Tuning a minibinder against a Shewanella DP-EP family protein

The starting design is an 84-residue minibinder that lays its first strand and first helix against a DP-EP family protein from Shewanella.

Target: MTSQSLPQGPRVDVSISYNEATKIHEFLYFDETGQPTDGNVVVDKGETVVYRLKDSPDYRFIGAGFVTPCDGVIESVSVIEDGQQLVLQDEDSVVGKTVFQLIIQCPQSPNWLLSPDPQVINRNTL

Starting binder: EYYINLKGVPKETAAAGLVSLVKQLGFSWDAELISVEEEEDDDGTTLTLTFRRSDGTTMTRPVKIVKDDDDDKADIQVGLYPPQ

Backbone model:
């Protein structure tokens, strides 16, 4: 287990499974209490966001793709726990949104998988 | 704009994975990925992505996969913008 050295913000559990009938990798998100969510979070300045794979042992995070201006809104991306956790650090004091997709290595091929809906990290305070 | 940040990806699959990822993104550049050229040197592997736009012009985007002494893994950071 890797310990966090920065202020910890929200954690989202991510469960990925493959539907053989539809040929679609299905993504489910859960909050820290285990309740289903849309995977979006609210952070304060300097907090880390952790996405953690749940019940998905053959999948691995390898990074993230960002649909935002490249001005340093998210400066740190880390993959830890042998690909089981994706850690995002918000280092700027900017109110706004960071929109991104999870990038996953899947068990069936060298093809990488994008999460089907973008995730949103909101910052409501400076 | 779209910025990709990948950590510790297997080098042997990085080129194929990146191509697959670019295709999945469904670029709104009105452009099609038509070729990937791969060149390896002491610092790593350079992929040269070539796109064809609907007006018939092409554009090229280099991507560097940096060698890491920590064995067979690489980090990849690349911006995927329309060429200026």
């Amino acid at each position: 287990m890797t310990s966090q050295s920065l202020p910890q913000g929200p954690r989202v559990d991510v469960s990925i499974s493959y539907n053989e009938a539809t040929k679609i990798h299905e993504f489910l998100y859960f909050d820290e209490t285990g309740q289903p969510t849309d995977g979006n979070v609210v952070v304060d300045k300097g907090e880390t966001v952790v996405y953690r794979l749940k019940d998905s042992p053959d999948y691995r995070f390898i990074g993230a793709g960002f649909v935002t201006p490249c001005d340093g809104v998210i400066e740190s991306v880390s993959v830890i726990e042998d690909g089981q956790q994706l850690v995002l650090q918000d280092e700027d004091s900017v109110v706004g949104k960071t929109v991104f997709q999870l990038i996953i290595q899947c068990p069936q091929s060298p093809n990488w998988l994008l999460s089907p809906d973008p995730q949103v990290i909101n910052r409501n305070t400076l | 704009e779209y910025y990709i940040n990948l950590k510790g990806v297997p080098k042997e699959t990085a080129a194929a994975g990146l191509v697959s990822l670019v295709k999945q993104l469904g670029f709104s550049w009105d452009a099609e990925l038509i070729s990937v050229e791969e060149e390896e040197d002491d610092d790593g592997t350079t992929l040269t992505l070539t796109f064809r736009r609907s007006d018939g012009t092409t554009m090229t985007r280099p991507v560097k996969i940096v060698k890491d002494d920590d064995d067979d893994k690489a980090d990849i950071q690349v911006g995927l913008y329309p060429p200026q």

The binder's Tyr3, Asn5 and Lys7 pair backbone to backbone with target Phe66, Ala64 and Ile62. Its Tyr2 hydrogen-bonds to target Gln101, while Leu6, Val9 and the helix residues Leu21 and Leu25 cover a hydrophobic patch of target Ile62, Ile103, Trp112 and Leu114. All structures and binding effects here are computed predictions, not laboratory measurements. Each mutant is compared with the parent, the best design so far.

Is I4Y likely to harm binding? Yes, it is predicted to be harmful. In the first strand, Ile4 only grazes the target. Tyr4 packs against target Gly65, Val67 and Leu114 and hydrogen-bonds to Gln101, but the binder's Tyr2 loses its own bond there and the strand pairing slips by two residues. The new tyrosine seems to displace the old one. The parent stays.

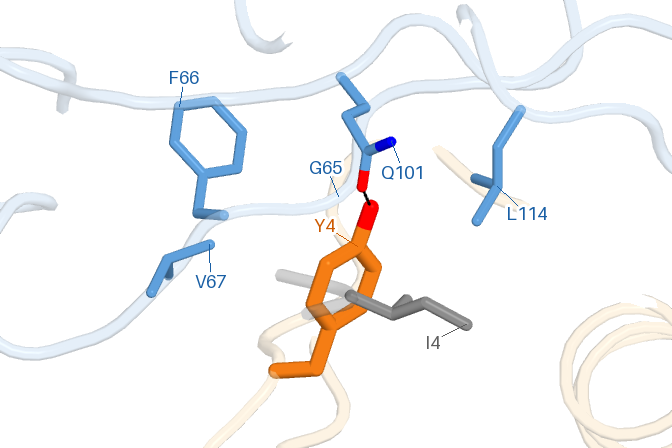
I4Y near target Gly65, Val67 and Gln101, with the old binder laid onto the new pose, the old side chain gray, the new one orange and target residues blue. Here and below, any dashes link polar atoms that lie close in one sampled model; the description keeps to bonds found in a majority of the models.

Would N5E, L6R and A14V together mature affinity? No, predicted affinity erodes sharply, and no reliable pose emerges. In the parent, Asn5 rests on target Val77, Leu6 sits among target Ile62, Ile103 and Trp112, and the helix residue Ala14 brushes that tryptophan. Burying arginine's charge in the hydrophobic patch is a plausible cause, though it is not tested alone.

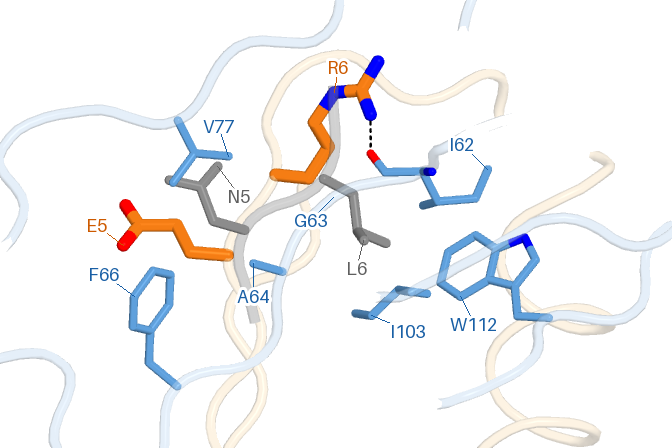
L6R and N5E near target Ile62, Val77, Ile103 and Trp112.

Could Y2F, Q24Y and L25R cost the binder some grip? Yes, the modelled grip loosens. Phe2 lacks the hydroxyl that can bond to target Gln101. On the helix, Tyr24 trades glutamine's bond to the target Trp112 backbone for packing on Leu114, while Arg25 leaves Leu114. Any of these losses could contribute.

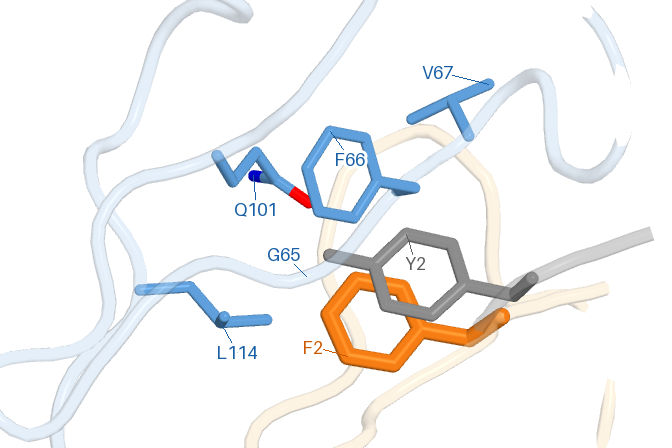
Y2F near target Gly65, Gln101 and Leu114.

Would E1Q, L6V and S28Q be worth keeping? Yes, predicted binding improves. Position 1, formerly in light contact, now makes backbone hydrogen bonds with target Thr68. The smaller Val6 retains target Ile62, Ile103 and Trp112, and Gln28 on the helix just reaches target Gln101 and Leu114. The binder's Ile76 also meets target Trp112. The credit cannot be divided, and this mutant becomes the parent.

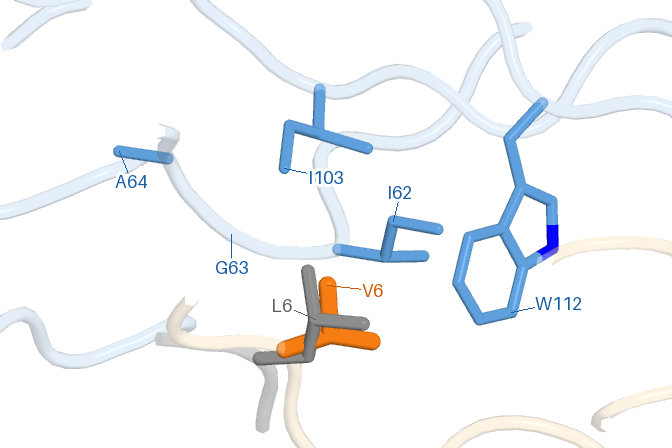
L6V near target Ile62, Ile103 and Trp112.

Is L25R by itself likely to be harmful? Yes, the prediction is for weaker binding. Arg25 packs on target Leu114 as leucine does, but the binder's Val6 loses target Ile103. A charged group probably suits this hydrophobic surface less well, and Leu25 stays.

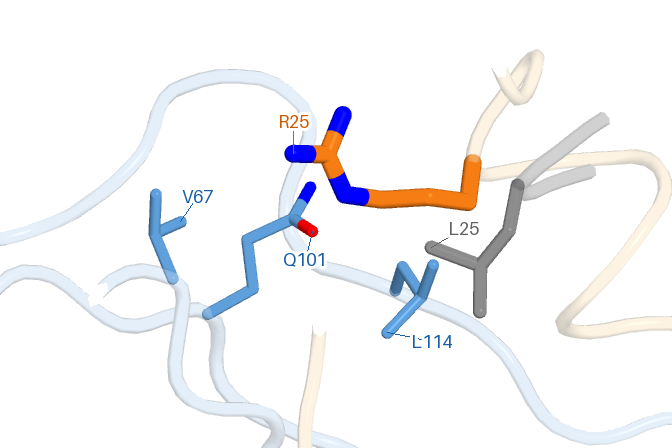
L25R near target Val67, Gln101 and Leu114.

Would V6W, K7M and L21M count as affinity-maturing? No, computed affinity falls steeply, with no trustworthy pose. The parent's Val6 and Leu21 both touch target Ile103 and Trp112, and its Lys7 bonds to the target Val77 backbone. Tryptophan may be too bulky for position 6, but the methionines could share the blame.

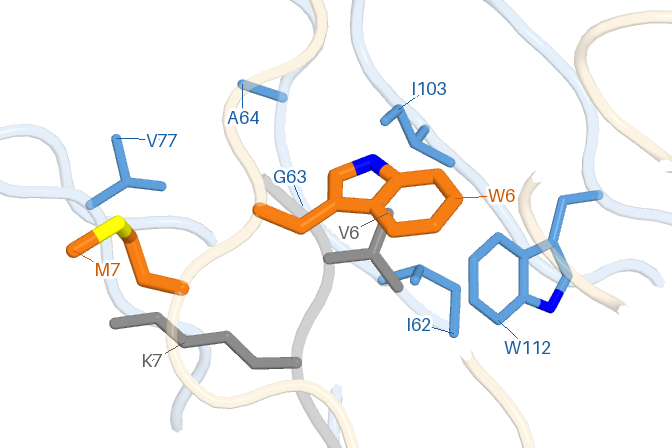
V6W and K7M near target Ile62, Val77, Ile103 and Trp112.

Could L21H loosen the grip? Yes, severely, according to the prediction. His21 keeps target Trp112 and Leu114 but loses Ile103, as does the binder's Val6, and Tyr2 loses its bond to target Gln101. A polar ring seems a poor fit where the helix covers the hydrophobic patch.

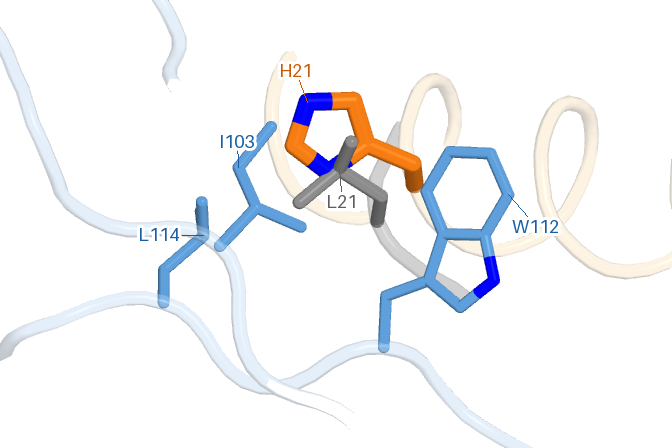
L21H near target Ile103, Trp112 and Leu114.

If N5I were adopted, would it be worth keeping? Not especially, since predicted binding barely changes. Ile5 preserves the backbone bond to target Ala64 and the packing on Val77, and adds Phe66, while the binder's Val6 loses target Ile103. Strand pairing uses main-chain atoms, which may explain the tolerance. Asn5 stays.

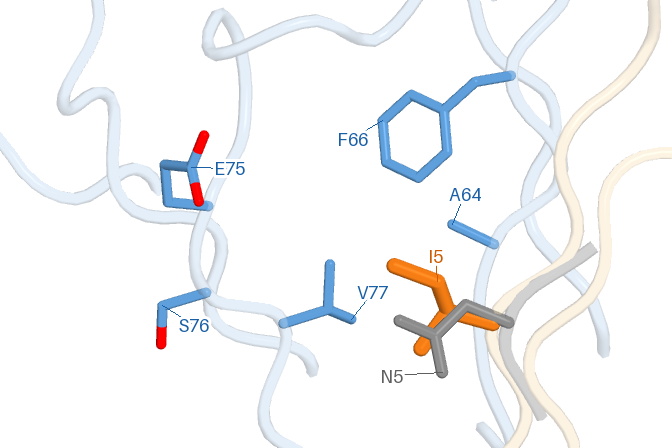
N5I near target Ala64, Phe66 and Val77.

Is Y3E likely to hurt binding? No, it is predicted to be neutral. Glu3 packs on target Pro69 instead of Phe66 but keeps the backbone bond to Phe66. Here too the main chain appears to matter more than the side chain. The parent is unchanged.

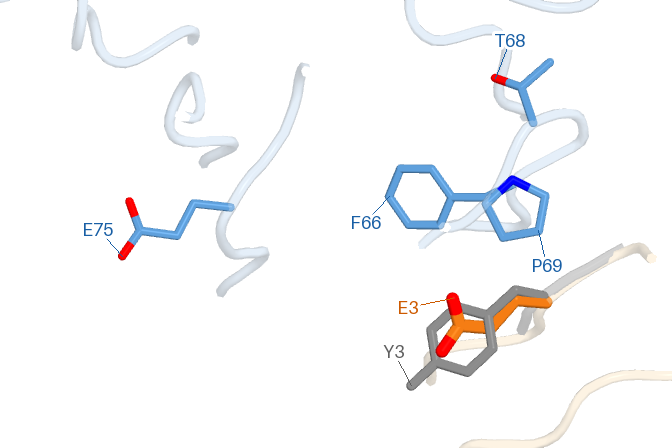
Y3E near target Phe66, Thr68 and Pro69.

Would V6Y mature affinity? No, predicted affinity drops heavily, and the binder finds no dependable pose. Valine fits among target Ile62, Ile103 and Trp112, where a tyrosine ring probably lacks room. This single change supports the suspicion that size also hurts the arginine and tryptophan mutants.

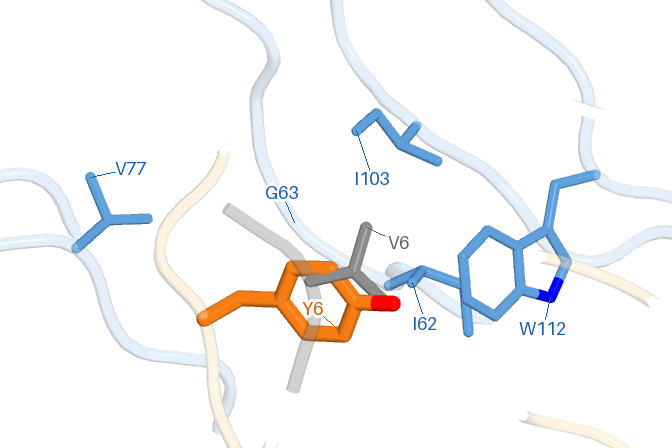
V6Y near target Ile62, Ile103 and Trp112.

Could N5E, V6T and L21M cost some grip? Yes, the computed grip weakens. Glu5 and Met21 keep their predecessors' contacts, whereas Thr6 loses target Ile103 and the binder's Val9 loses target Ile62. Threonine is shaped like valine but brings a hydroxyl into the hydrophobic patch, making it a likely but unproven cause.

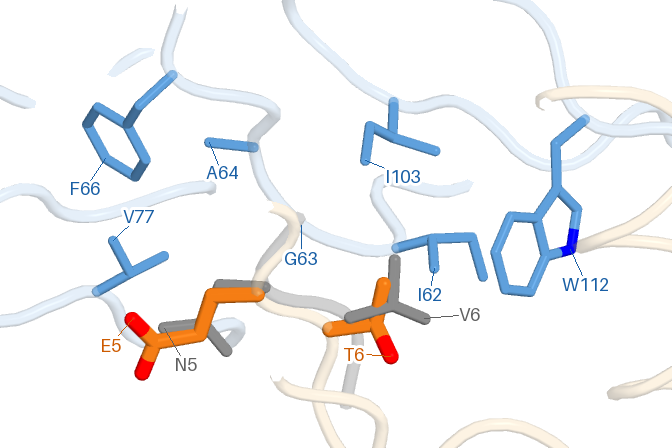
N5E and V6T near target Ile62, Ala64, Val77 and Ile103.

Would L18A, Q24L and L25A be worth adopting? No, predicted binding declines drastically, leaving no credible pose. In the parent's helix, Leu18 touches target Trp112, Gln24 bonds to that residue's backbone, and Leu25 covers target Leu114. Alanines offer less packing surface and a leucine side chain cannot hydrogen-bond, so several supports probably go at once.

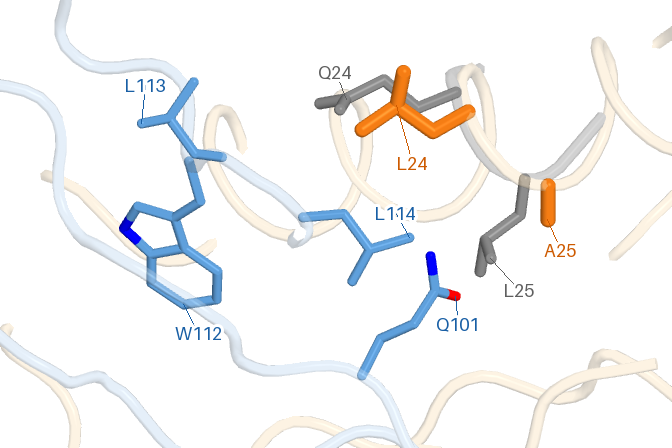
Q24L and L25A near target Trp112, Leu113 and Leu114.

Are A16L, L18V and S20N likely to do harm? Yes, the mutant is predicted to bind less well. Along the helix, Leu16 packs on target Pro110, which alanine only skims, and Val18 retains target Trp112. Asn20 bonds to target Asn111 but gives up serine's bond to the Trp112 backbone. The binder's Val6 and Leu21 also lose target Ile103.

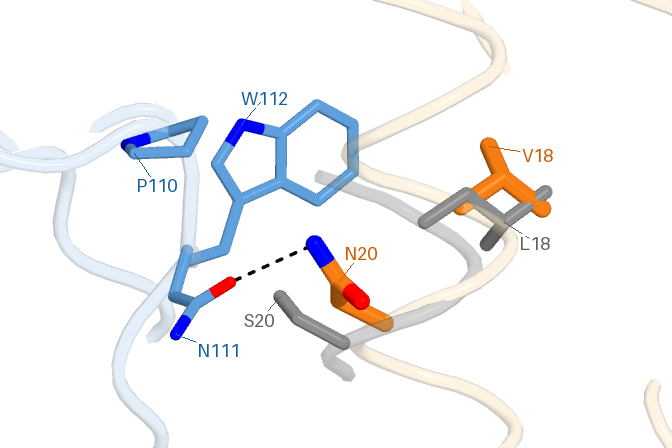
S20N and L18V near target Pro110, Asn111 and Trp112.

Would A16L alone be affinity-maturing? No, modelled affinity stays flat. Leu16 again packs on target Pro110, apparently to little benefit. This suggests that the previous mutant's loss involves L18V or S20N. Ala16 stays.

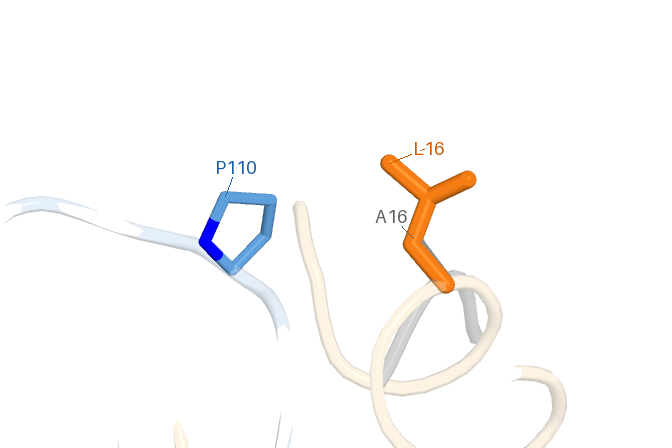
A16L beside target Pro110.

Could K23R cost the binder some grip? No, the predicted grip tightens. Neither lysine nor arginine at this helix position touches the target consistently, so the contacts do not explain the gain. Arg23 joins the parent.

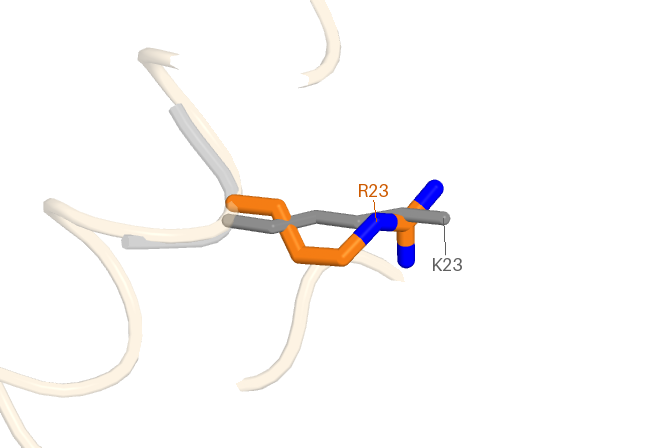
K23R, with no target residue close enough to be drawn.

Would S20E be worth keeping? Yes, computed binding improves. Glu20 keeps serine's bond to the target Trp112 backbone, adds one to the Asn111 backbone and packs on Pro110. A carboxylate can accept hydrogen bonds from backbone NH groups, which may outweigh the loss of the binder's Leu18 contact with target Trp112 and its Lys7 bond to target Val77. Glu20 is carried forward.

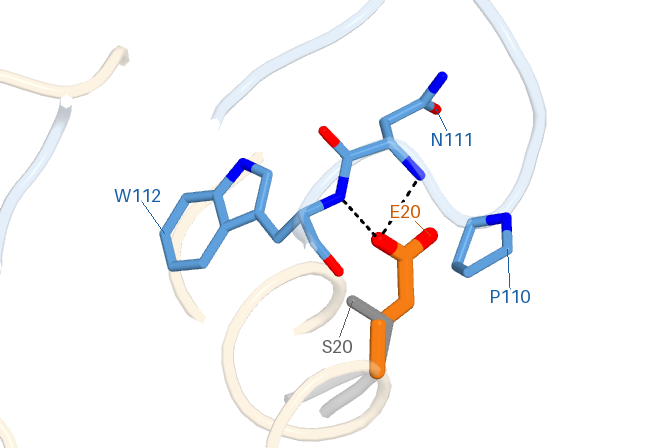
S20E near target Pro110, Asn111 and Trp112.

Are L21V, L49F and D70R likely to be harmful? No, they are predicted to be beneficial. Val21 keeps target Trp112 and Leu114 while releasing Ile103, and the binder's Gln24 gains packing on Leu114. Histidine also loses that Ile103 contact, so its penalty may owe more to polarity or shape. Binder positions 49, in the third strand, and 70, in a loop, make no lasting target contact before or after. No single change can take the credit, and all three enter the parent.

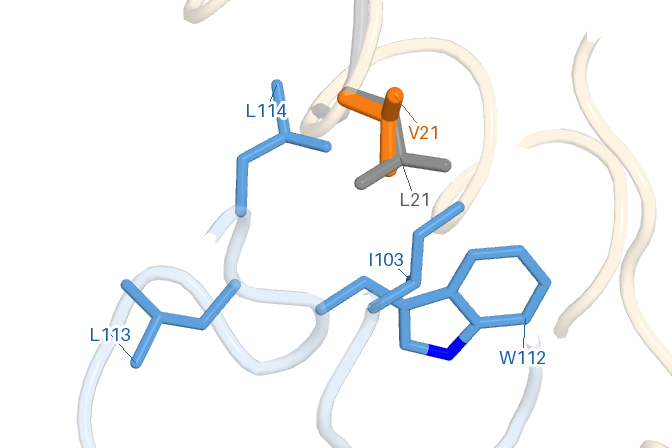
L21V near target Ile103, Trp112 and Leu114.

Would K7F, E20R and V21T mature affinity? No, predicted affinity erodes greatly. Phe7 keeps the strand pairing and adds packing on target Val77 and Ser78. Arg20 bonds to target Asn111 but loses glutamate's backbone bonds, and Thr21 sets a hydroxyl near target Trp112 and Leu114. The binder's Gln24 also loses its bond to the Trp112 backbone. The helix changes look the likelier cause, though none is isolated.

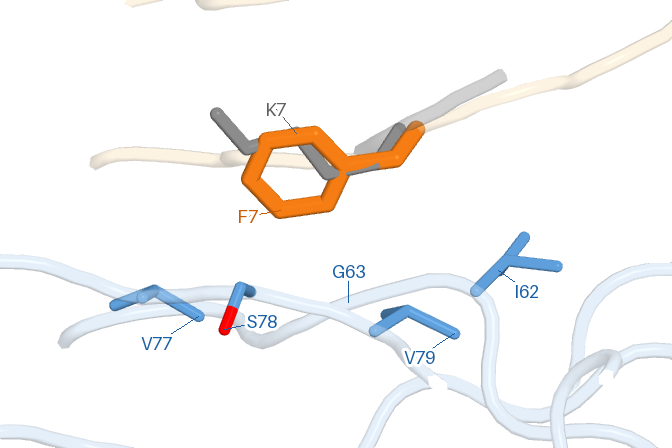
K7F near target Ile62, Val77, Ser78 and Val79.

The best design therefore carries E1Q, L6V, S20E, L21V, K23R, S28Q, L49F and D70R. It is predicted to bind far better than the start, with a confidently modelled interface.

Final binder: QYYINVKGVPKETAAAGLVEVVRQLGFQWDAELISVEEEEDDDGTTLTFTFRRSDGTTMTRPVKIVKDDRDDKADIQVGLYPPQ

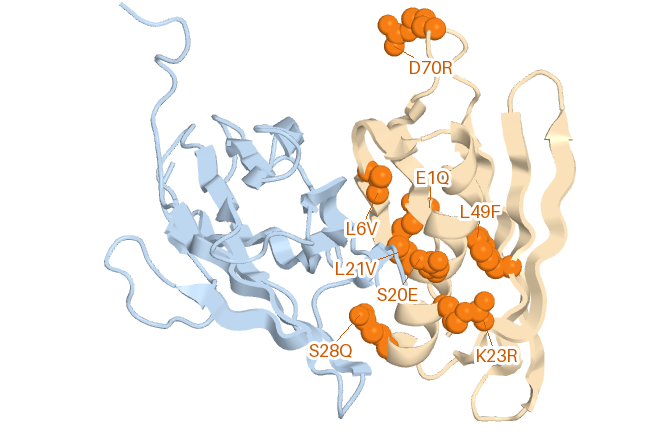
The whole final complex, with the target pale blue, the binder pale orange and side chains that differ from the start as orange spheres.

For this target, the predictions favor a strand paired with target Ile62, Ala64 and Phe66 through binder positions 7, 5 and 3, with some side-chain freedom at 3 and 5. They favor modest aliphatic residues over the hydrophobic patch: valine at binder positions 6, 9 and 21, and leucine at 25. Around the patch, the best design places hydrogen-bonding side chains, with Tyr2 and Gln28 reaching target Gln101, Glu20 the backbone of target Asn111 and Trp112, and Gln24 that of target Trp112 and Leu114. Arg23 is favored for reasons the contacts leave open.

The predictions argue against tyrosine at binder positions 4 and 6, histidine at 21 and arginine at 25. Less certainly, they discourage other bulky or polar residues at 6 and changes that break the helix's bonds to the target backbone.